# Questions at a Lipid-Domain Surface: How a Two-Helix Binder Meets Its Target

The surface this binder covers is a greasy patch with an acidic rim, formed by strands, a short helix and nearby loops. It belongs to the MD-2-related lipid-recognition domain-containing protein of Darwinula stevensoni. The binder is an 85-residue minibinder. Structures and outcomes alike are computed, with a model judging each interface; nothing here is measured, and whether any design binds is unknown.

Target sequence: MKVFIFLFCSIATAFATEGWVDCGGSASDHGLDISDCPRVPCVFSHGDQFTITGTFTSNVESRTLVPYALITAGGIELDITELLGIDENACNDLVTGDCPIQAGEDLVYRTSGTIIDIPGVSGDLIVTMILAGDNGEDDPLTCAEVHFYIE

Starting design: NKAFEKFKKKAFKMYLRQKRAIKKILKIKDKEKRKKGLEIQKPILELLFERLMKKVKEDYPEHYEELKEFLEELFNELVKEIKKQ

Structure prediction before any mutation:
């Protein structure tokens, strides 16, 4: 009887977003959850707020952690990280772990933002979400491609 | 003071990120793709500048003219990079 109460507290975890694509990176056990999005495409309207939670195990040391939210339009990558309201220093958004990051460390990154109206950017979009360490965004810790639909 | 200097440093980092993004677009060989990228990049810069100026007005009113000049210099340089093409 008393044991079952503890189990209920442990079971209350949320589901992760289904259908995103791992695009590489040095980390392992990469997980992703986007608020109000159980499965891609993640449907949002302008002005909606979102929360992104990324989980991963780093396989390298890194003093820095820098997020990128890149949209692709006609094969062109456009950096919208700051327009979404995401802090460019992702070390400030670690819920678990700290910078400097140690090899083998389990990390939970969580950030929130707002879907902004950018002229020419609506409908179906692929957003590439990167957490880059000291080696930059071309050799990131994590990379996720997420299909959004912006109404 | 320290908050004011942190804001300038953060704004400069945002400038560097946008400058890098523009350089990547300018390296695209396909003329039509490059043109489309710049067409979307320009409103991104304008929206970012507007947000920074709103923050300056709200959080640093005593420094408004100095920060406006600083931000205008940075963003005008980015616009010049786009116009060179």
């Amino acid at each position: 009887m008393k044991v079952f109460i503890f189990l209920f507290c442990s079971i209350a975890t949320a589901f992760a977003t289904e259908g995103w694509v791992d695009c590489g990176g040095s980390a392992s056990d990469h997980g992703l959850d986007i608020s109000d999005c159980p499965r891609v495409p993640c449907v949002f309207s302008h002005g909606d707020q979102f929360t992104i939670t990324g989980t991963f195990t780093s396989n390298v040391e890194s003093r820095t952690l820098v997020p990128y939210a890149l949209i692709t339009a006609g094969g062109i990558e456009l950096d919208i990280t700051e327009l979404l309201g995401i802090d460019e220093n992702a070390c400030n958004d670690l819920v678990t772990g700290d910078c400097p990051i140690q090899a083998g460390e389990d990390l939970v990154y969580r950030t929130s933002g707002t879907i902004i109206d950018i002229p020419g950017v609506s409908g179906d979009l692929i957003v590439t979400m990167i957490l880059a360490g000291d080696n930059g965004e071309d050799d990131p810790l994590t990379c996720a491609e997420v299909h959004f639909y912006i109404e | 003071n320290k908050a004011f200097e942190k804001f300038k440093k953060k704004a400069f980092k945002m400038y560097l990120r946008q400058k890098r993004a523009i350089k990547k677009i300018l390296k695209i060989k396909d003329k039509e793709k490059r043109k489309k990228g710049l067409e979307i990049q320009k409103p991104i810069l304008e929206l970012l500048f507007e947000r920074l100026m709103k923050k300056v007005k709200e959080d640093y009113p005593e420094h408004y003219e100095e920060l406006k000049e600083f931000l205008e210099e940075l963003f005008n340089e980015l616009v010049k990079e786009i116009k060179k093409q």

On the target, L78, L83 and I118 supply much of the grease, while D79, E82, E88 and E137 supply negative charge. In the starting model, the binder's helix 1 brings basic residues such as R17, R20 and K24 to the acids. Its helix 2 lays I40, I44, L47 and L48 against the grease. Each variant below is compared with the working design of that moment.

## K10Y + R51Y

What happens when two basic residues become tyrosines? On helix 1, K10 only grazes the target's D87 and E88. On helix 2, R51 packs against L83 and hydrogen-bonds to its backbone.

Result: The variant ranks far lower, and the working design stays. The model finds no reliable placement for either tyrosine, so new contacts cannot be read. Both mutations remove positive charge near acids, a possible reason, but their effects cannot be separated.

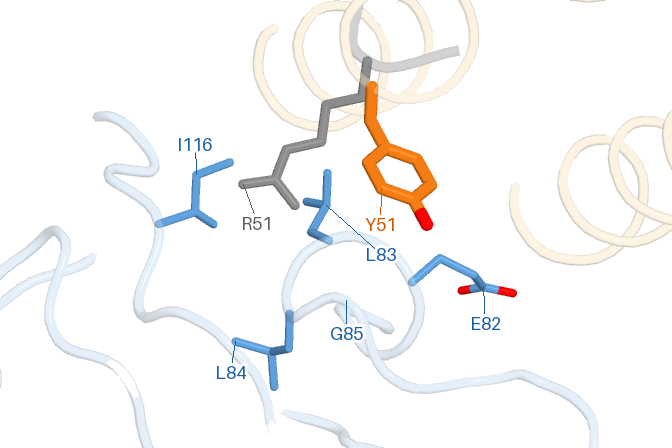
Close-up of R51Y, with the old side chain gray, the new one orange, and the target's E82, L83, L84, G85 and I116 blue. Dashes in these pictures mark polar contacts in a single prediction; the text goes by what most predictions agree on, which may be fewer bonds.

## R51K

Can lysine replace arginine at position 51, where the old side chain packs on the target's L83 and hydrogen-bonds to its backbone?

Result: This mutation is predicted to be beneficial, and K51 joins the working design. The lysine touches E82, L83 and G85 only lightly, and the hydrogen bond is gone. Positive charge near E82 is kept, but the contacts do not explain the gain.

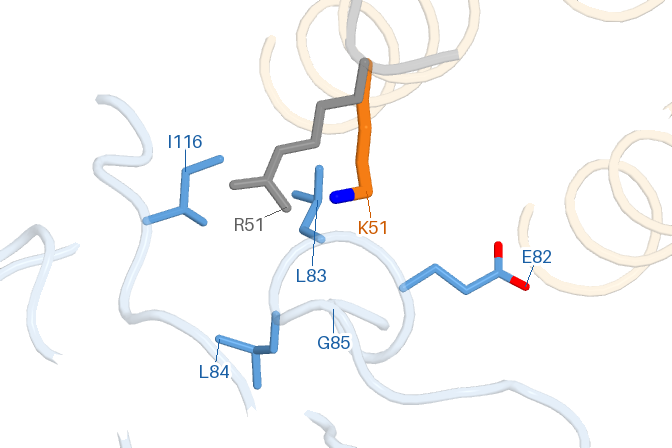
Close-up of R51K, with the target's E82, L83, L84, G85 and I116.

## R17W + L47W

Does a large aromatic suit both helices? R17 on helix 1 bonds to the target's P67 backbone and T81, forms a salt bridge with D79, and packs on Y68 and E82. L47 on helix 2 packs on L83 and I118.

Result: The pair is expected to be a far weaker binder, so neither tryptophan is kept. No dependable pose emerges. Lost charge at 17 and excess bulk at 47 are both plausible causes, and the pair cannot tell them apart.

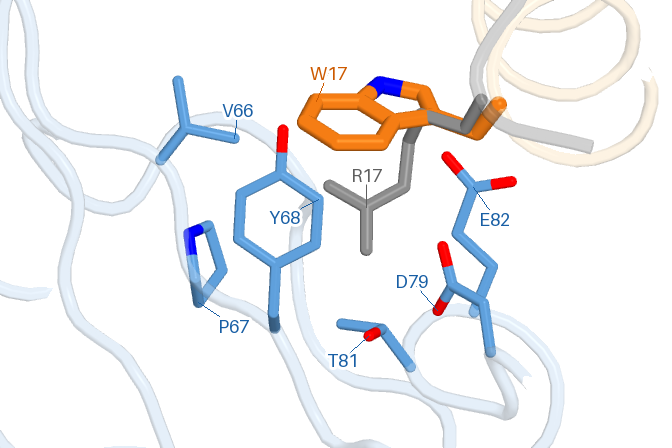
Close-up of R17W, laid onto the earlier design's pose, with the target's V66, P67, Y68, D79, T81 and E82.

## M14H + K51Y

What if M14, which packs on the target's E82 from helix 1, becomes histidine while K51, lightly touching E82, L83 and G85, becomes tyrosine?

Result: Predicted binding is much weaker, and the working design is unchanged. The model cannot place the new side chains with confidence. Losing the lysine's charge beside E82 may contribute, but histidine's share is unknown.

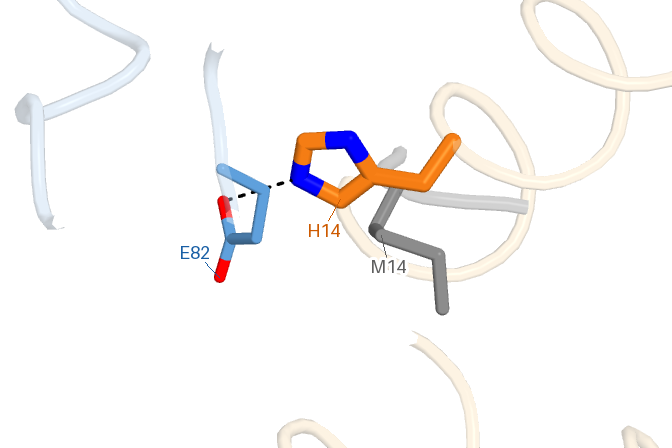
Close-up of M14H, with the target's E82.

## K10R + I44R

How does the interface take two arginines, one at K10, which brushes D87 and E88, and one at I44, which packs on the target's L78, I80 and L83?

Result: The variant ranks far lower and is dropped. Its pose is too uncertain to yield contacts. A charged side chain fits poorly among greasy neighbors, which makes I44R a likely suspect, though K10R changes alongside it.

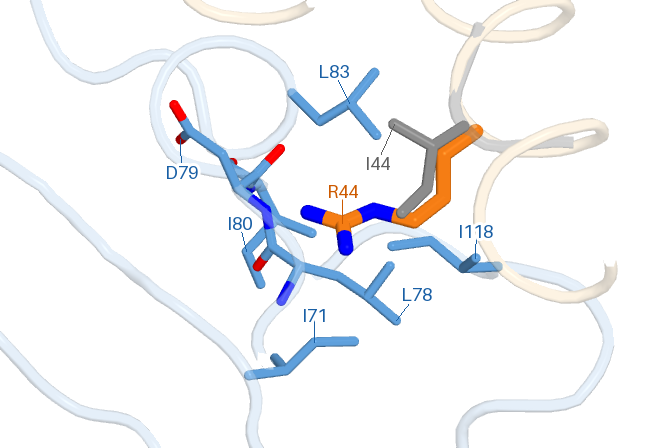
Close-up of I44R, laid onto the earlier design's pose, with the target's I71, L78, D79, I80, L83 and I118.

## R17I

Can a greasy side chain stand in for R17, with its salt bridge to the target's D79, its hydrogen bonds to T81 and the P67 backbone, and its packing on Y68 and E82?

Result: The mutation is expected to reduce affinity greatly, so R17 remains. I17 merely grazes D79. The binder's Q18 also loses its hydrogen bond to the D79 backbone, and R20 its packing on E137. Isoleucine can offer neither charge nor side-chain hydrogen bonds, which probably accounts for much of the loss.

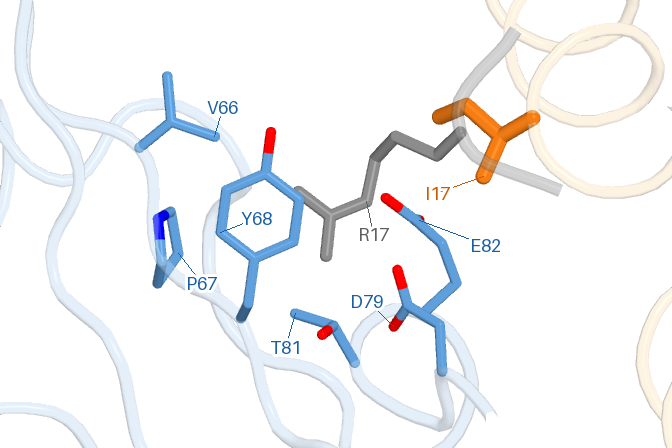
Close-up of R17I, with the target's V66, P67, Y68, D79, T81 and E82.

## R17A

What if that same arginine, with its bonds to P67, D79 and T81, is cut back to alanine?

Result: Predicted to be deleterious, this mutation is not carried forward. A17 makes no lasting contact with the target. Q18 and R20 lose the same contacts as with isoleucine, and K24 loses its salt bridge with E137, while I44 gains packing on I118. The small, uncharged side chain likely leaves too much of the arginine's work undone.

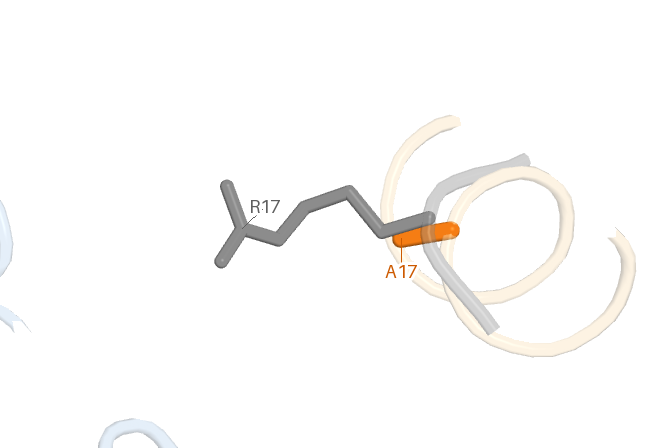
Close-up of R17A, with the old binder laid onto the new pose; no target residue is close enough to be drawn.

## I44A + L48F

Does shifting bulk along helix 2 help? I44 packs on the target's L78, I80 and L83, and L48 packs on L83.

Result: The variant is expected to be a far weaker binder, and the working design stands. No trustworthy pose shows where A44 and F48 go. Alanine offers less greasy surface, a possible cause, but phenylalanine's part cannot be ruled out.

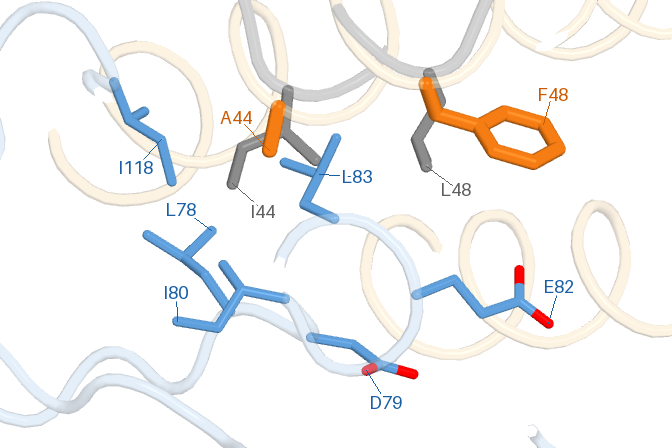
Close-up of I44A and L48F, laid onto the earlier design's pose, with the target's L78, D79, I80, E82, L83 and I118.

## L47V

Is a slightly smaller greasy residue enough at L47, which packs on the target's L83 and I118?

Result: It ranks far lower, so leucine stays. V47 still packs on L83 but no longer on I118. K51 gains a hydrogen bond to the L83 backbone, while R20 loses its packing on E137. Valine's shorter side chain may simply reach too little of the greasy patch.

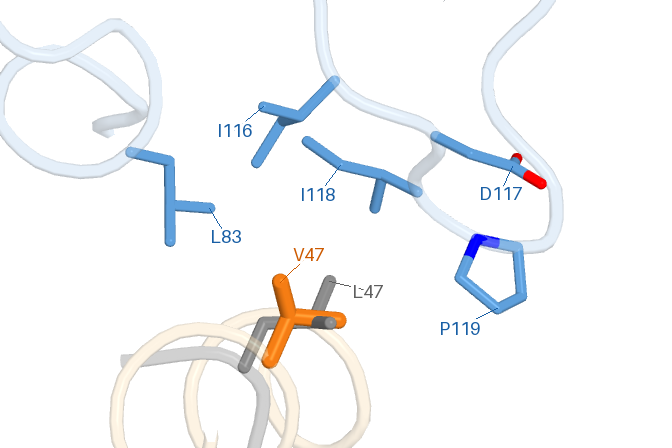
Close-up of L47V, with the target's L83, I116, D117, I118 and P119.

## K36Y

Can an aromatic replace K36, near the start of helix 2, where it packs on the target's I76?

Result: The mutation is predicted to be neutral, and it is not adopted. Y36 packs on A73 and G74 instead. Elsewhere, Q18 loses its hydrogen bond to the D79 backbone, R20 its packing on E137, and Q41 its packing on L78. Tyrosine's new packing may offset these losses.

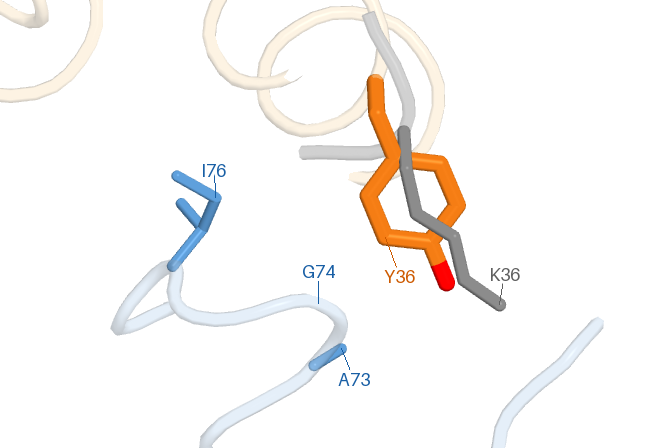
Close-up of K36Y, with the target's A73, G74 and I76.

## R17N

What does a small polar residue do in place of R17, which reaches the target's P67, Y68, D79, T81 and E82?

Result: Predicted binding is about the same, and the working design keeps R17. N17 hydrogen-bonds to E82, and I44 gains packing on I118. Q18 loses its bond to the D79 backbone, and R20 loses its contacts with E137. Asparagine's polarity may explain why it fares better than alanine or isoleucine here.

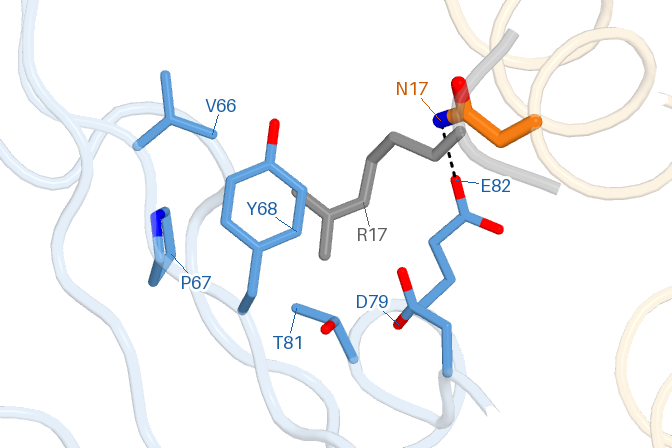
Close-up of R17N, with the target's V66, P67, Y68, D79, T81 and E82.

## A3V + I44F

Would more bulk serve the greasy patch? A3, on helix 1, has no steady target contact; I44 packs on L78, I80 and L83.

Result: The variant ranks lower and is set aside. V3 still makes no steady contact, while F44 adds D79 and I118 to its neighbors. K10, K51 and L52 gain contacts too, but R17 loses its hydrogen bonds to T81 and the P67 backbone, and Q18 its bond to the D79 backbone. The larger ring may disturb that polar network, though two mutations are in play.

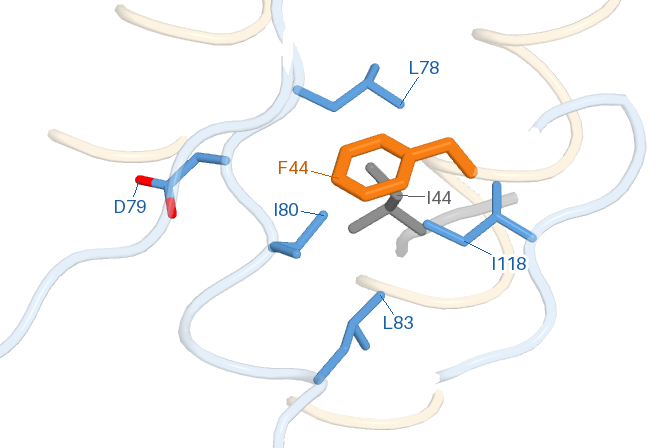
Close-up of I44F, with the target's L78, D79, I80, L83 and I118.

## L47I

If size is held constant, does shape matter at L47, which packs on the target's L83 and I118?

Result: The mutation is expected to reduce affinity, so L47 stays. I47 keeps both neighbors and adds I116, while Q18 loses its hydrogen bond to the D79 backbone. Isoleucine is as greasy as leucine but differently branched; its own contacts do not explain the drop.

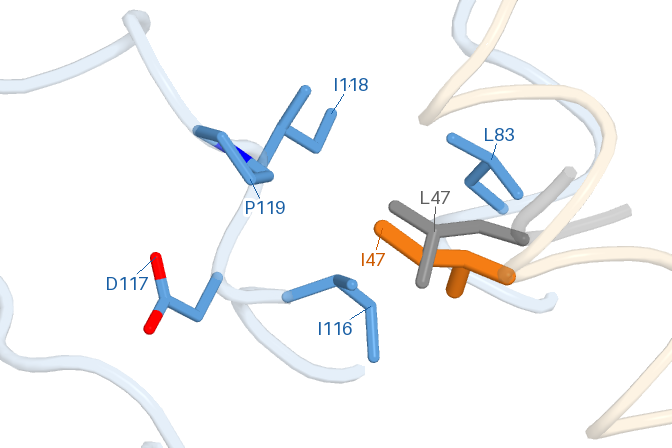
Close-up of L47I, with the target's L83, I116, D117, I118 and P119.

## K36H + L47I

Does histidine at K36, which packs on the target's I76, change the picture when L47, on L83 and I118, becomes isoleucine?

Result: The pair is predicted to be deleterious, and neither mutation is kept. H36 only skims A73, while I47 again packs on L83, I116 and I118. L47I alone also ranks lower, so it may account for this result; histidine's effect remains unclear.

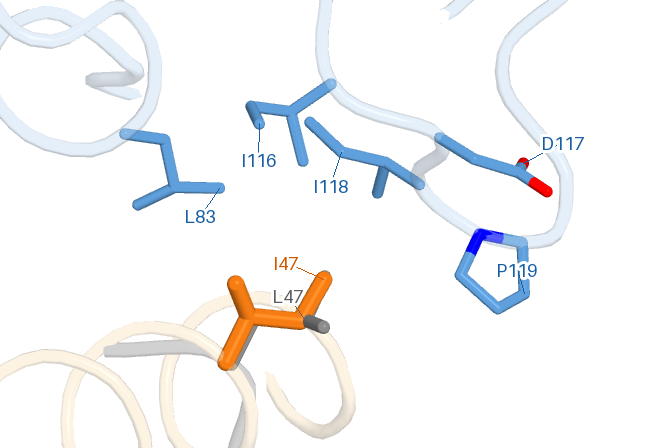
Close-up of L47I in this pair, with the target's L83, I116, D117, I118 and P119.

## M14K + L47M

Could lysine at M14, beside the target's E82, work with a flexible methionine at L47, beside L83 and I118?

Result: Predicted binding is far weaker, and the working design holds. The model settles on no clear pose. Lysine's charge should suit E82, so simple chemistry does not explain the failure, and neither mutation can be singled out.

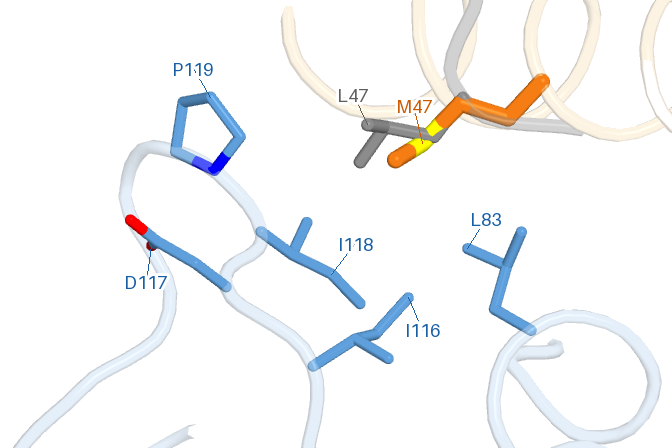
Close-up of L47M, with the target's L83, I116, D117, I118 and P119.

## K2E

Does reversing a charge matter at K2, near the start of helix 1, where the side chain has no steady target contact?

Result: The variant ranks level with the working design, which is retained. E2 also makes no steady contact. I44 gains packing on I118, while R20 and Q41 lose packing on E137 and L78. Distance from the target probably makes this position forgiving.

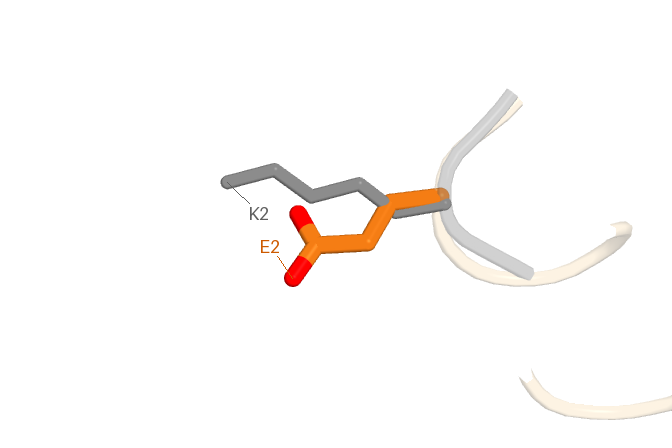
Close-up of K2E; no target residue is close enough to be drawn.

## K10H + K13R

What do two new side chains do at the acidic rim? K10 barely reaches the target's D87 and E88, while K13 forms a salt bridge with E88.

Result: The pair is expected to enhance affinity greatly, and both mutations enter the working design. H10 hydrogen-bonds to E82 and E88 and packs on E88; R13 keeps the salt bridge. M14 gains packing on E88, and K24 trades its salt bridge with E137 for one with E77. Polar and positive side chains suit these acids, but the gain belongs to the pair.

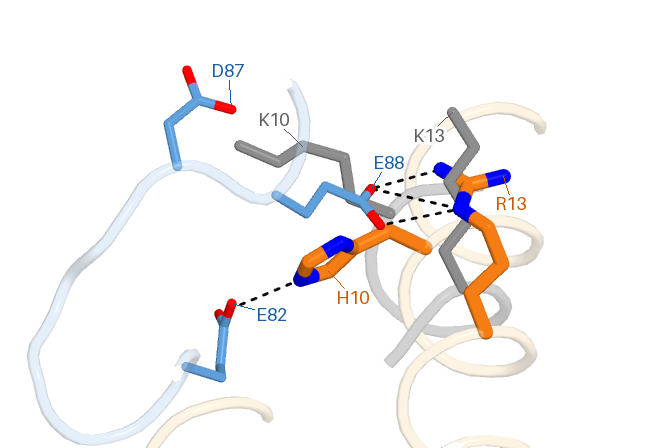
Close-up of K10H and K13R, with the target's E82, D87 and E88.

## K36Y, in the current working design

Does tyrosine behave differently now that K36 has no steady target contact?

Result: The mutation is again predicted to be neutral, and K36 stays. Y36 lightly touches I76 and G120, and I40 gains packing on G120. Such slight contact may be too little to matter.

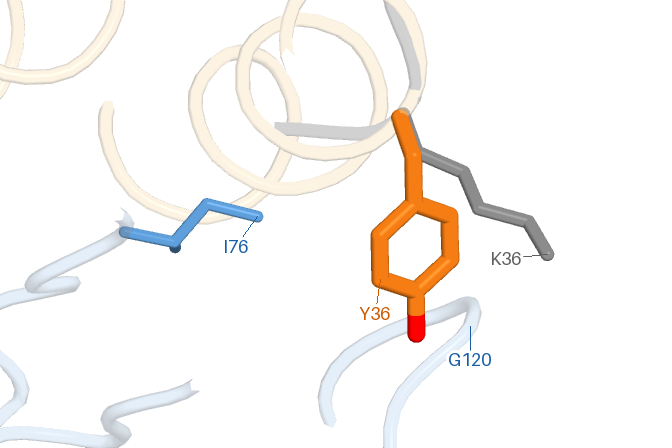
Close-up of K36Y, with the target's I76 and G120.

## K33Y + I44Y

Can two tyrosines add to the interface? K33 grazes the target's G74 and I76; I44 packs on L78, I80, L83 and I118.

Result: The variant ranks far lower, and the working design is unchanged. Yet Y33 packs on G74 and I76 and hydrogen-bonds to the A73 backbone, while Y44 keeps its neighbors, adds D79 and bonds to that residue's backbone. I25 and K51 gain contacts as well. The contacts do not explain the drop.

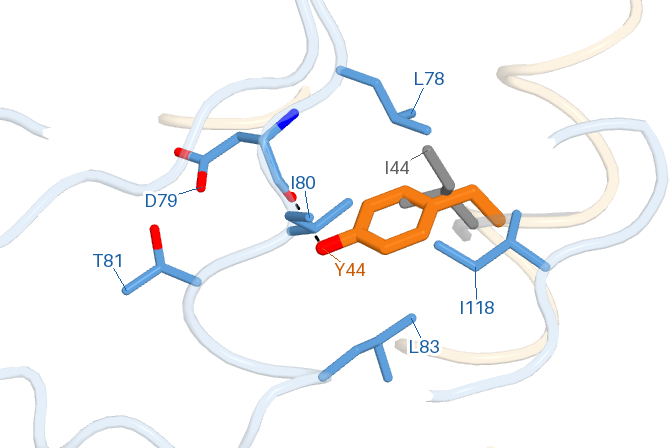
Close-up of I44Y, with the target's L78, D79, I80, T81, L83 and I118.

## Where does the working design end up?

The best design carries K10H, K13R and R51K, and ranks far higher than the start.

Final design: NKAFEKFKKHAFRMYLRQKRAIKKILKIKDKEKRKKGLEIQKPILELLFEKLMKKVKEDYPEHYEELKEFLEELFNELVKEIKKQ

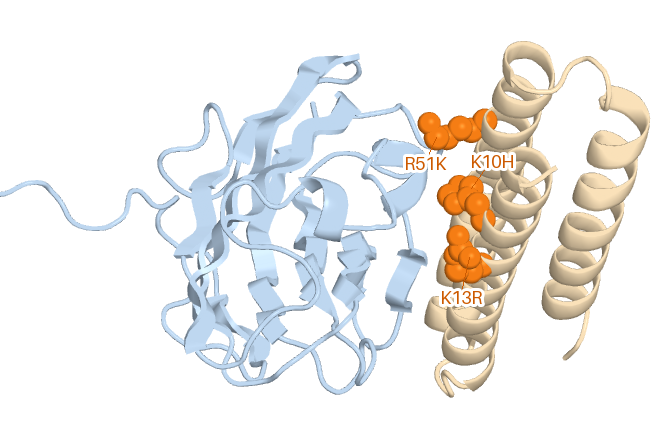
The whole final complex, with the target pale blue, the binder pale orange, and the side chains that differ from the start shown as orange spheres.

## What does this target want from a binder?

The predictions favor basic and polar side chains on helix 1, facing the target's acids. R17 is central: isoleucine and alanine both rank lower, while asparagine holds level. H10 and R13 are favored together at E82 and E88, though their shares are unknown. R20 and K24 also meet acids, but neither is tested by mutation.

On helix 2, the predictions favor greasy side chains of the right size and shape. L47 is the clearest case, since valine and isoleucine each rank lower alone. At I44, alanine, arginine, phenylalanine and tyrosine all appear in losing variants, but always with a second mutation, so keeping isoleucine is the cautious choice. At 51, lysine is favored over arginine; tyrosine fails there only in company.

Positions 2 and 36 look tolerant of the single changes tried, so they offer little leverage. The predictions advise against giving up R17's polar role or reshaping L47. They also warn against counting contacts as proof of progress: several variants touch more of the target and still rank lower.